Side-chain changes in a minibinder against a Flammeovirga methyltransferase

The binder covers a surface made of a strand, a loop and a helix, where acidic side chains lie among hydrophobic ones. This surface belongs to the target, methylated-DNA--protein-cysteine methyltransferase from Flammeovirga.

The target sequence is: MKTTTFRDYIETPLGLIVVEATSKGVSKIRFLNEDEEVLNDLPNPHTMDAIEWVDQYFNGESKLGFEFPLDLDGTPFQKTVWNELCKIKYGTVVSYLDISERIGNPKAIRAVGAANGQNPIALAIPCHRVIGSDGSLTGYAGGIGRKKWLLQHEGHTKYGHEQLSMF

The starting minibinder, 84 residues long, is: MKEVSKEYIEELKRKREELKEILERNEEEYLREVREIVDEAKEKVGEEEEIVKTLEMYANRDNVKYQKRQMVFYLVRLIKELER

The predicted pose of the binder on its target:
């Protein structure tokens, strides 16, 4: 059965963001690719709440987590990782190893990295706050440039050589 | 979608431009204008049209700066649909 997808868009300092939702909740927040079209689908209350939260995030008016419901498609492992990501406070970073230890599987670093990169909800599930143990930014679905910008926006001005405490 | 006059389309374009300025001067006048835009769109375009429903949803948001931005965005889309 086809699920109705609702969409809304917001311009940000990092480009156009699209929010997608079902009737149950927000299913995607992501940066639009340069060759993507703005589609004619309509918003719903979930996309509207998420777009407003995104606006507040970029304006520095919200440093707390989000409250809009999510409708995530993912494996139990992915959802475990994404839930742990939500605990990373604004303005802080953790390593992929930290996340693997927090989920009780310290050997799953590569799988954590993969799940982090498959995060469907940019910004609100803060995958940009996860970095390598050596301080490297490694990857981000929206590109390393955006990851750097987001960390600086949140007040983290030292990365790449600023060491996270060993966990 | 109902057929609409060119006069209505030009009125929508004028109101879209006015919304960008009215809020800075007078929030009460801005809110009246937003309501009028939605009410007229329901009458002239059709209240069952999805774009008209979207305008009404945004007209009911409490954050007026956010409301204005999204109202302008969806008015651009409505005008384009009407000009086809």
């Amino acid at each position: 059965m086809k699920t109705t997808t609702f969409r809304d868009y917001i311009e940000t300092p990092l480009g156009l963001i699209v929010v997608e939702a079902t009737s149950k909740g927000v299913s995607k927040i992501r940066f639009l690719n340069e060759d993507e079209e703005v589609l004619n689908d309509l918003p719903n209350p979930h996309t509207m709440d998420a777009i407003e939260w995104v606006d507040q995030y970029f304006n520095g008016e919200s440093k707390l987590g989000f409250e809009f419901p999510l409708d995530l498609d993912g494996t139990p492992f992915q959802k475990t990782v994404w839930n742990e990501l939500c605990k990373i406070k604004y303005g802080t970073v953790v390593s992929y190893l930290d996340i693997s230890e927090r989920i009780g599987n310290p050997k799953a670093i590569r799988a954590v990295g993969a799940a982090n990169g498959q995060n469907p909800i940019a910004l609100a599930i803060p995958c940009h706050r996860v970095i390598g143990s050596d301080g490297s930014l490694t990857g981000y679905a929206g590109g390393i440039g955006r990851k750097k910008w987001l960390l600086q926006h949140e007040g983290h001005t030292k990365y790449g050589h600023e060491q996270l405490s060993m966990f | 979608m109902k057929e609409v006059s060119k006069e209505y389309i030009e009125e929508l374009k004028r109101k879209r431009e006015e919304l960008k300025e009215i809020l800075e001067r007078n929030e009460e006048e801005y809110l009246r204008e937003v309501r009028e835009i939605v009410d007229e769109a329901k009458e002239k375009v059709g209240e069952e049209e999805e774009i008209v429903k979207t305008l009404e949803m945004y007209a009911n948001r409490d954050n007026v700066k956010y409301q204005k931005r999204q109202m302008v965005f969806y008015l651009v889309r409505l005008i384009k649909e009407l000009e086809r």

All structures and binding outcomes here are computed predictions, not measurements. Each candidate is built from and compared with the baseline, the best design so far. Residues belong to the binder unless marked as the target's.

Is N63H a gain or a loss for binding, in your view? A predicted loss. In the binder's loop, N63 hydrogen-bonds to target E52. The bulkier histidine may not fit that geometry, but the candidate has no reliable modelled placement to show why.

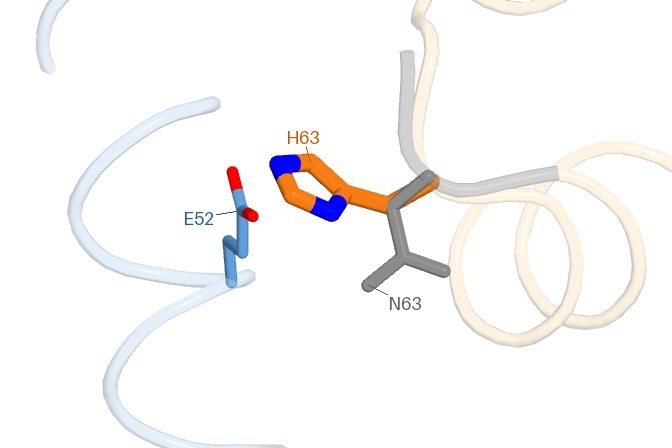
N63H is shown beside target E52, with the old side chain gray, the new one orange and target residues blue. In every panel, a dashed line is a polar contact in that particular model; the text goes by what most predictions agree on, which may be fewer bonds.

Is M57F harmful or helpful to the complex? Roughly neutral, by prediction. On helix 3, methionine rests against target M48, while phenylalanine also reaches target L42 and P43. Other contacts come and go, with R61 losing its salt bridge to target D49, so gains and losses may cancel. M57 stays.

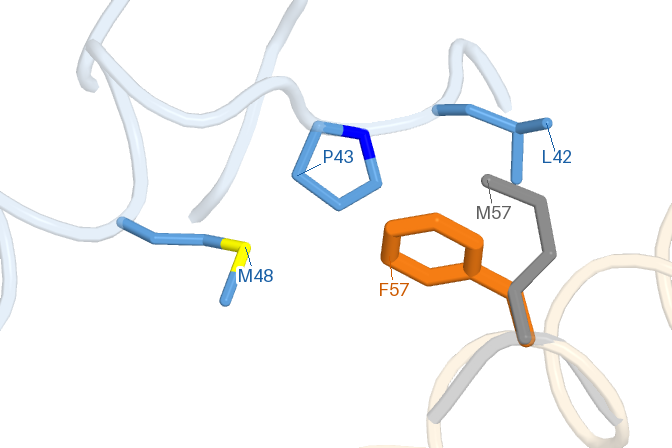
M57F is shown with target L42, P43 and M48, the old binder laid onto the new pose.

Does E24D retain, exceed or fall short of the baseline's binding? It is expected to retain it. Neither acid makes lasting contact with the target from helix 1. A new hydrogen bond from R77 to the backbone of target L39 brings no evident benefit, and E24 stays.

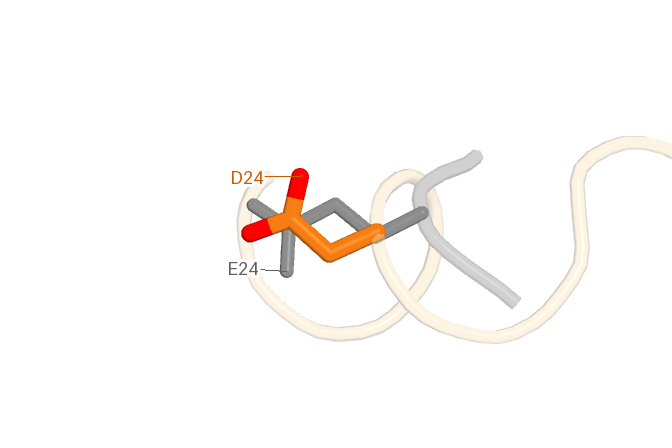
E24D is shown with no target residue close enough to draw.

Would R69W bind more tightly or more loosely than the baseline? Far more loosely, the model predicts. On helix 4, R69 lies against target I10 and forms a salt bridge with target D55. Tryptophan is rigid and uncharged, a plausible poor substitute, although this candidate cannot be placed with confidence.

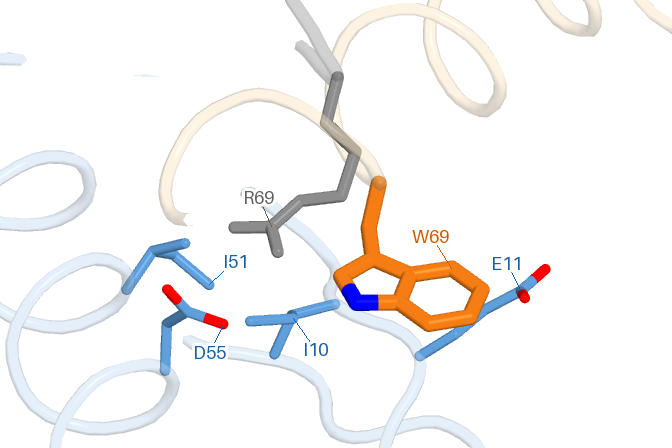
R69W is shown with target I10, E11, I51 and D55.

Would you call E81S a gain or a loss? Seemingly a wash in the model. Neither side chain steadily engages the target from this helix 4 position, so the baseline keeps E81.

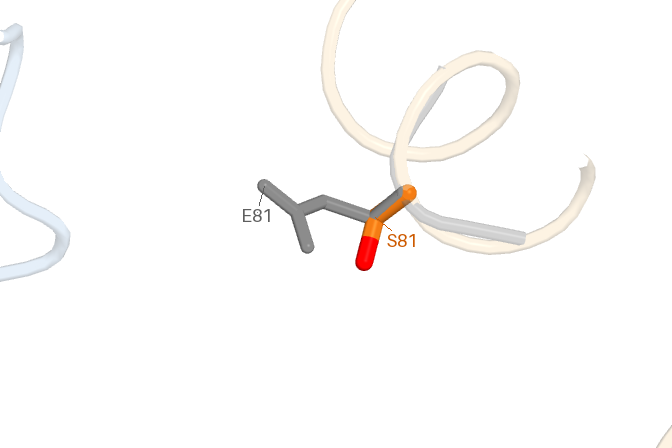
E81S is shown with the old binder laid onto the new pose and no target residue near enough to draw.

Does I51L harm or help the complex? It is predicted to help. Isoleucine on helix 3 has no consistent target partner, whereas leucine settles against target N40. Branching farther from the backbone probably lets it meet the target's loop. I51L joins the baseline.

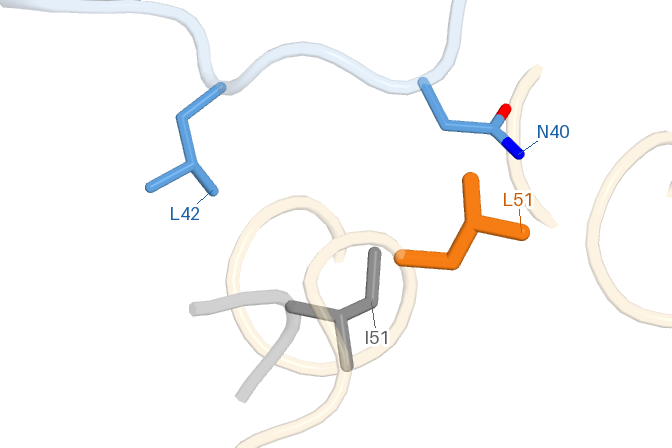
I51L is shown with target N40 and L42.

Will R61H match, exceed or fall short of this baseline? Its predicted binding falls short. From the binder's loop, arginine leans on target M48 and forms salt bridges with target D49 and E52. Histidine only grazes target M48 and E52, presumably lacking the necessary reach and charge.

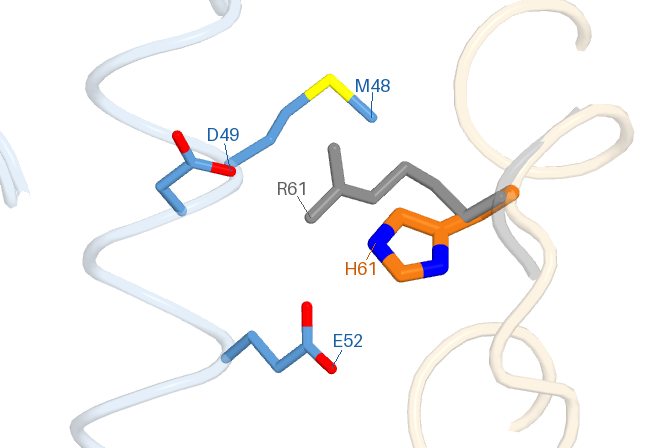
R61H is shown with target M48, D49 and E52.

Does E50N tighten or loosen binding? It tightens predicted binding greatly. On helix 3, E50 touches target L42 but puts its negative charge near target D41. Asparagine keeps the packing and hydrogen-bonds to the backbone of target N40, so it probably trades a repulsion for an attraction. Elsewhere, K65 gains a salt bridge with target E61, and R69 packs against target D55. E50N is carried forward.

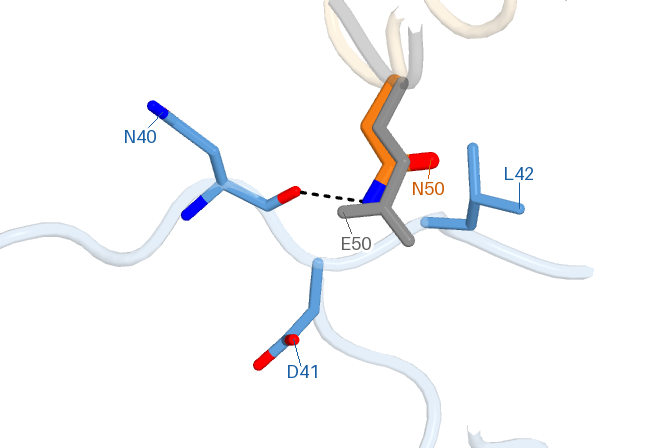
E50N is shown with target N40, D41 and L42.

Is Q70F a gain or a loss, would you say? A large predicted loss. In this baseline, Q70 on helix 4 hydrogen-bonds to the backbone of target Y9 and touches target I51. Phenylalanine adds contact with target I10 but cannot make that bond. Y74 and R77 also lose their bonds to the backbone of target Y9 and V38, respectively, and F73 leaves target L16. Although R77 finds the backbone of target L39, the ring seems to unsettle the helix's fit.

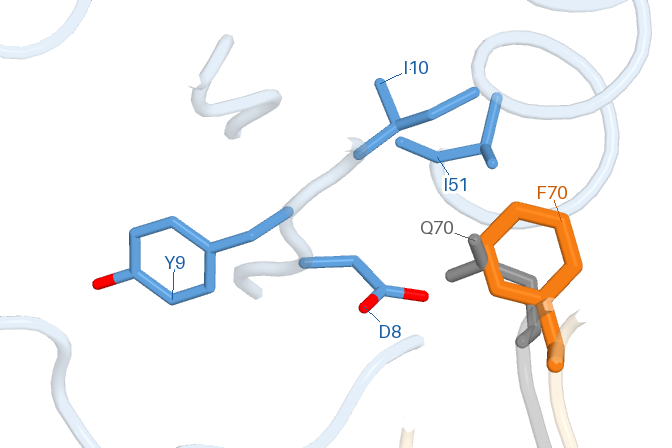
Q70F is shown with target D8, Y9, I10 and I51.

Is V76K harmful or helpful? Neither, as modelled. Valine on helix 4 has no regular target contact, and lysine merely brushes target E11, perhaps too lightly for the opposite charges to matter. The baseline is unchanged.

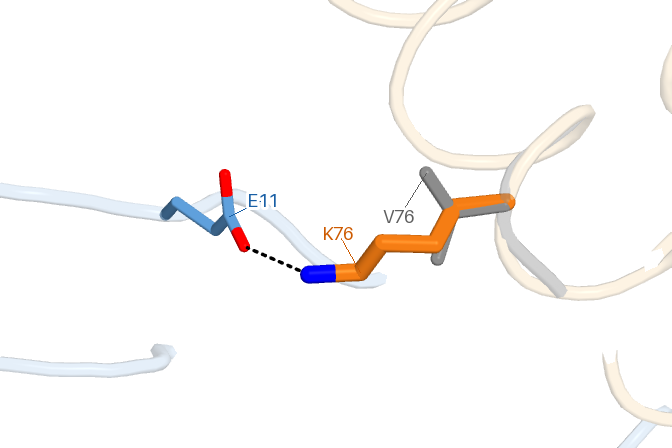
V76K is shown with target E11.

Does R77M retain, exceed or fall short of the baseline's binding? It retains it, by prediction. From helix 4, methionine still rests on target V38 but gives up arginine's hydrogen bonds to that residue's backbone and to target N40. The contacts do not explain why this costs so little. R77 stays.

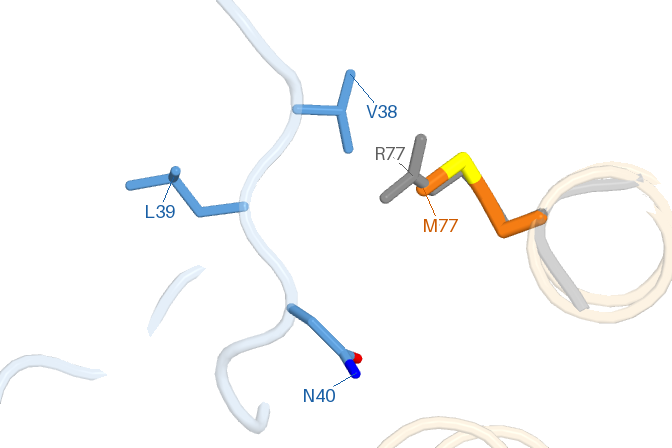
R77M is shown with target V38, L39 and N40.

Would you expect T54K to bind more tightly or more loosely? Far more loosely in the model, unfortunately. Threonine on helix 3 sits against target P43. Lysine adds contact with target L42 and hydrogen bonds to target N40 and the backbone of target D41. However, Y74 loses its bond to the backbone of target Y9, and R77 its bond to target N40. The long side chain may make its contacts at its neighbours' expense.

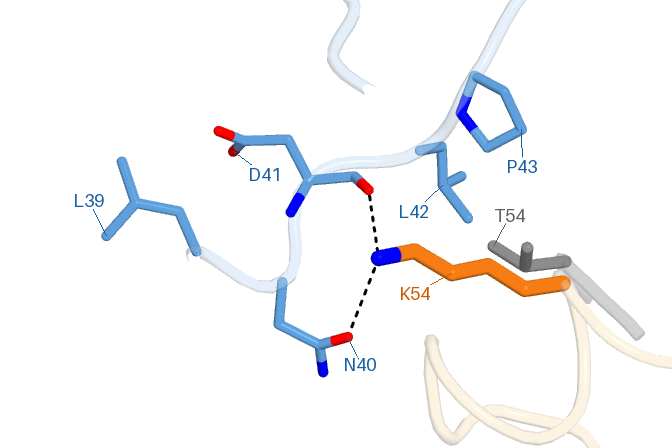
T54K is shown with target L39, N40, D41, L42 and P43.

Does Y74F count as a gain or a loss? A computed loss. On helix 4, tyrosine hydrogen-bonds to target D8 and the backbone of target Y9. Phenylalanine hardly reaches target D8, and R69 stops packing against target D55. Since the side chains differ only by a hydroxyl, its bonds are the likely reason.

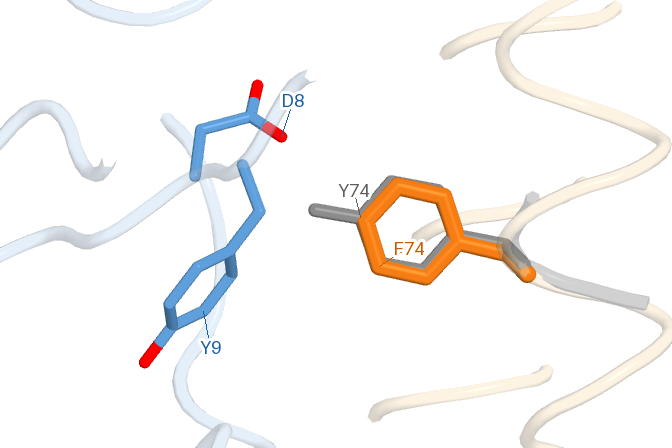
Y74F is shown with target D8 and Y9.

Are N50F and R61M together harmful or helpful? Very harmful, the prediction says. F50 spreads over target N40, D41 and L42 but lacks asparagine's backbone bond. M61 gives up the salt bridges to target D49 and E52 and only skims target M48. L51, K53 and K65 lose contacts too. Missing polar interactions probably matter, but the loss cannot be divided between the changes.

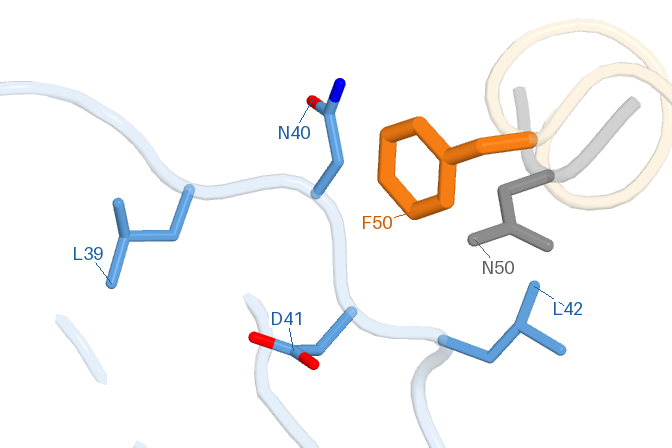
N50F is shown with target L39, N40, D41 and L42.

Does Y66F with V76K match, exceed or fall short of the baseline? Its predicted binding exceeds the baseline's. On helix 4, F66 loses tyrosine's bond to the backbone of target M48, stays against target I51 and E52, and adds target D55. K76 now forms a salt bridge with target E11, while K65 loses its own with target E61. V76K alone is neutral, which points to Y66F or to the pair working together. Both enter the baseline.

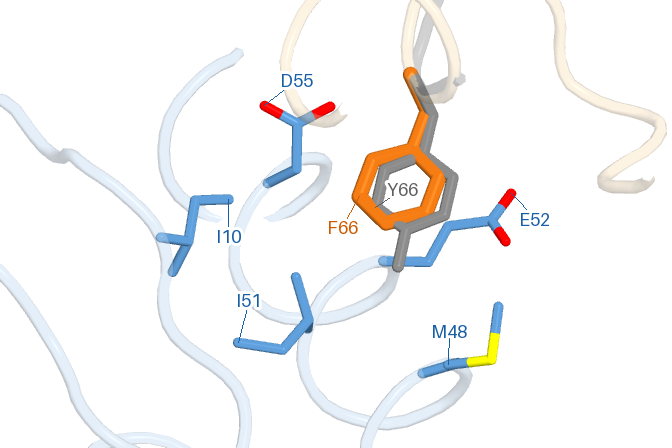
Y66F is shown with target I10, M48, I51, E52 and D55.

Would T54V with F66Y bind more tightly or more loosely? More loosely, as computed. Valine touches target L42 as well as target P43. Y66 regains its bond to the backbone of target M48 but leaves target D55, and E81 loses a bond it makes to target N40 in this baseline. This fits a preference for F66, though T54V could also be responsible.

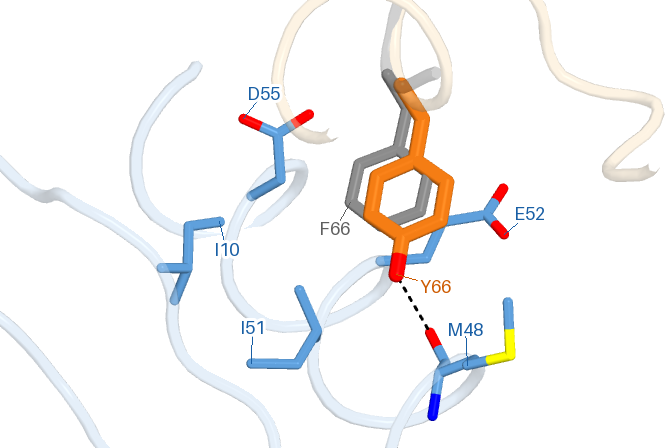
F66Y is shown with target I10, M48, I51, E52 and D55.

Are R77M and E81D together a gain or a loss? Seemingly neither, by prediction. M77 again keeps only the packing against target V38, and the shorter D81 scarcely reaches target N40. The lost hydrogen bonds appear dispensable, and the baseline stands.

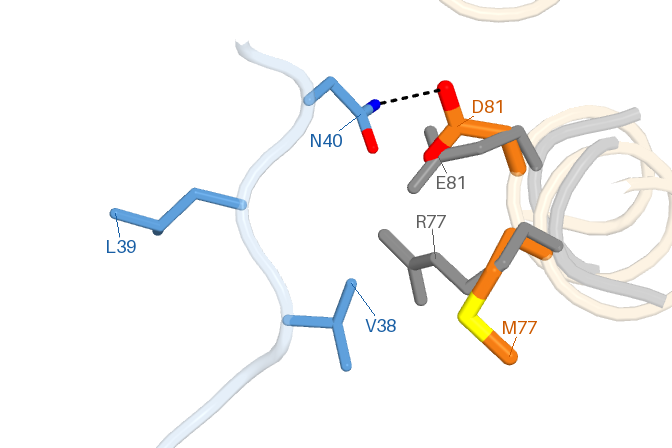
R77M and E81D are shown with target V38, L39 and N40.

The best design overall carries E50N, I51L, Y66F and V76K, and is predicted to bind far better than the start, with a confidently modelled interface.

Its sequence is: MKEVSKEYIEELKRKREELKEILERNEEEYLREVREIVDEAKEKVGEEENLVKTLEMYANRDNVKFQKRQMVFYLKRLIKELER

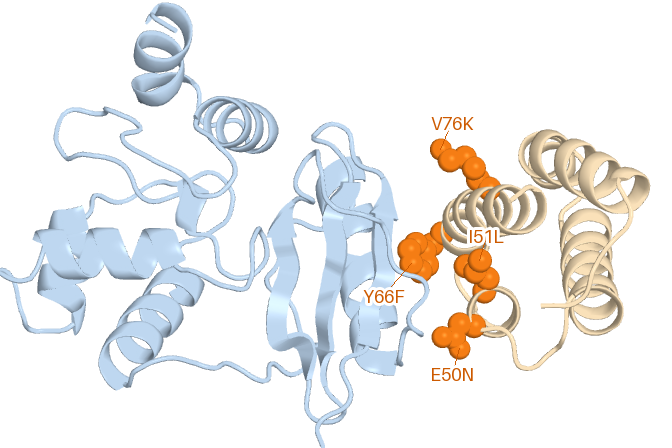
The whole final complex is shown with the target pale blue, the binder pale orange and side chains that differ from the start as orange spheres.

Along the target's loop, the predictions favor a neutral hydrogen-bonding asparagine at binder position 50, leucine at 51 and a compact threonine at 54. Against the target's acidic helix, they favor long, positive R61 and R69, a small polar N63, and the plain ring of F66, at least when paired with K76 facing target E11. Along the target's strand, they favor Q70 and Y74, whose polar tips bond to the backbone of target Y9. Binder positions 24, 57, 77 and 81 tolerate the changes tried.

The predictions argue against an acid beside target D41, lysine at binder position 54, and aromatic replacements for R61, N63, R69 or Q70. On this surface, matching charge and hydrogen-bond geometry appears to matter more than simply touching more of the target.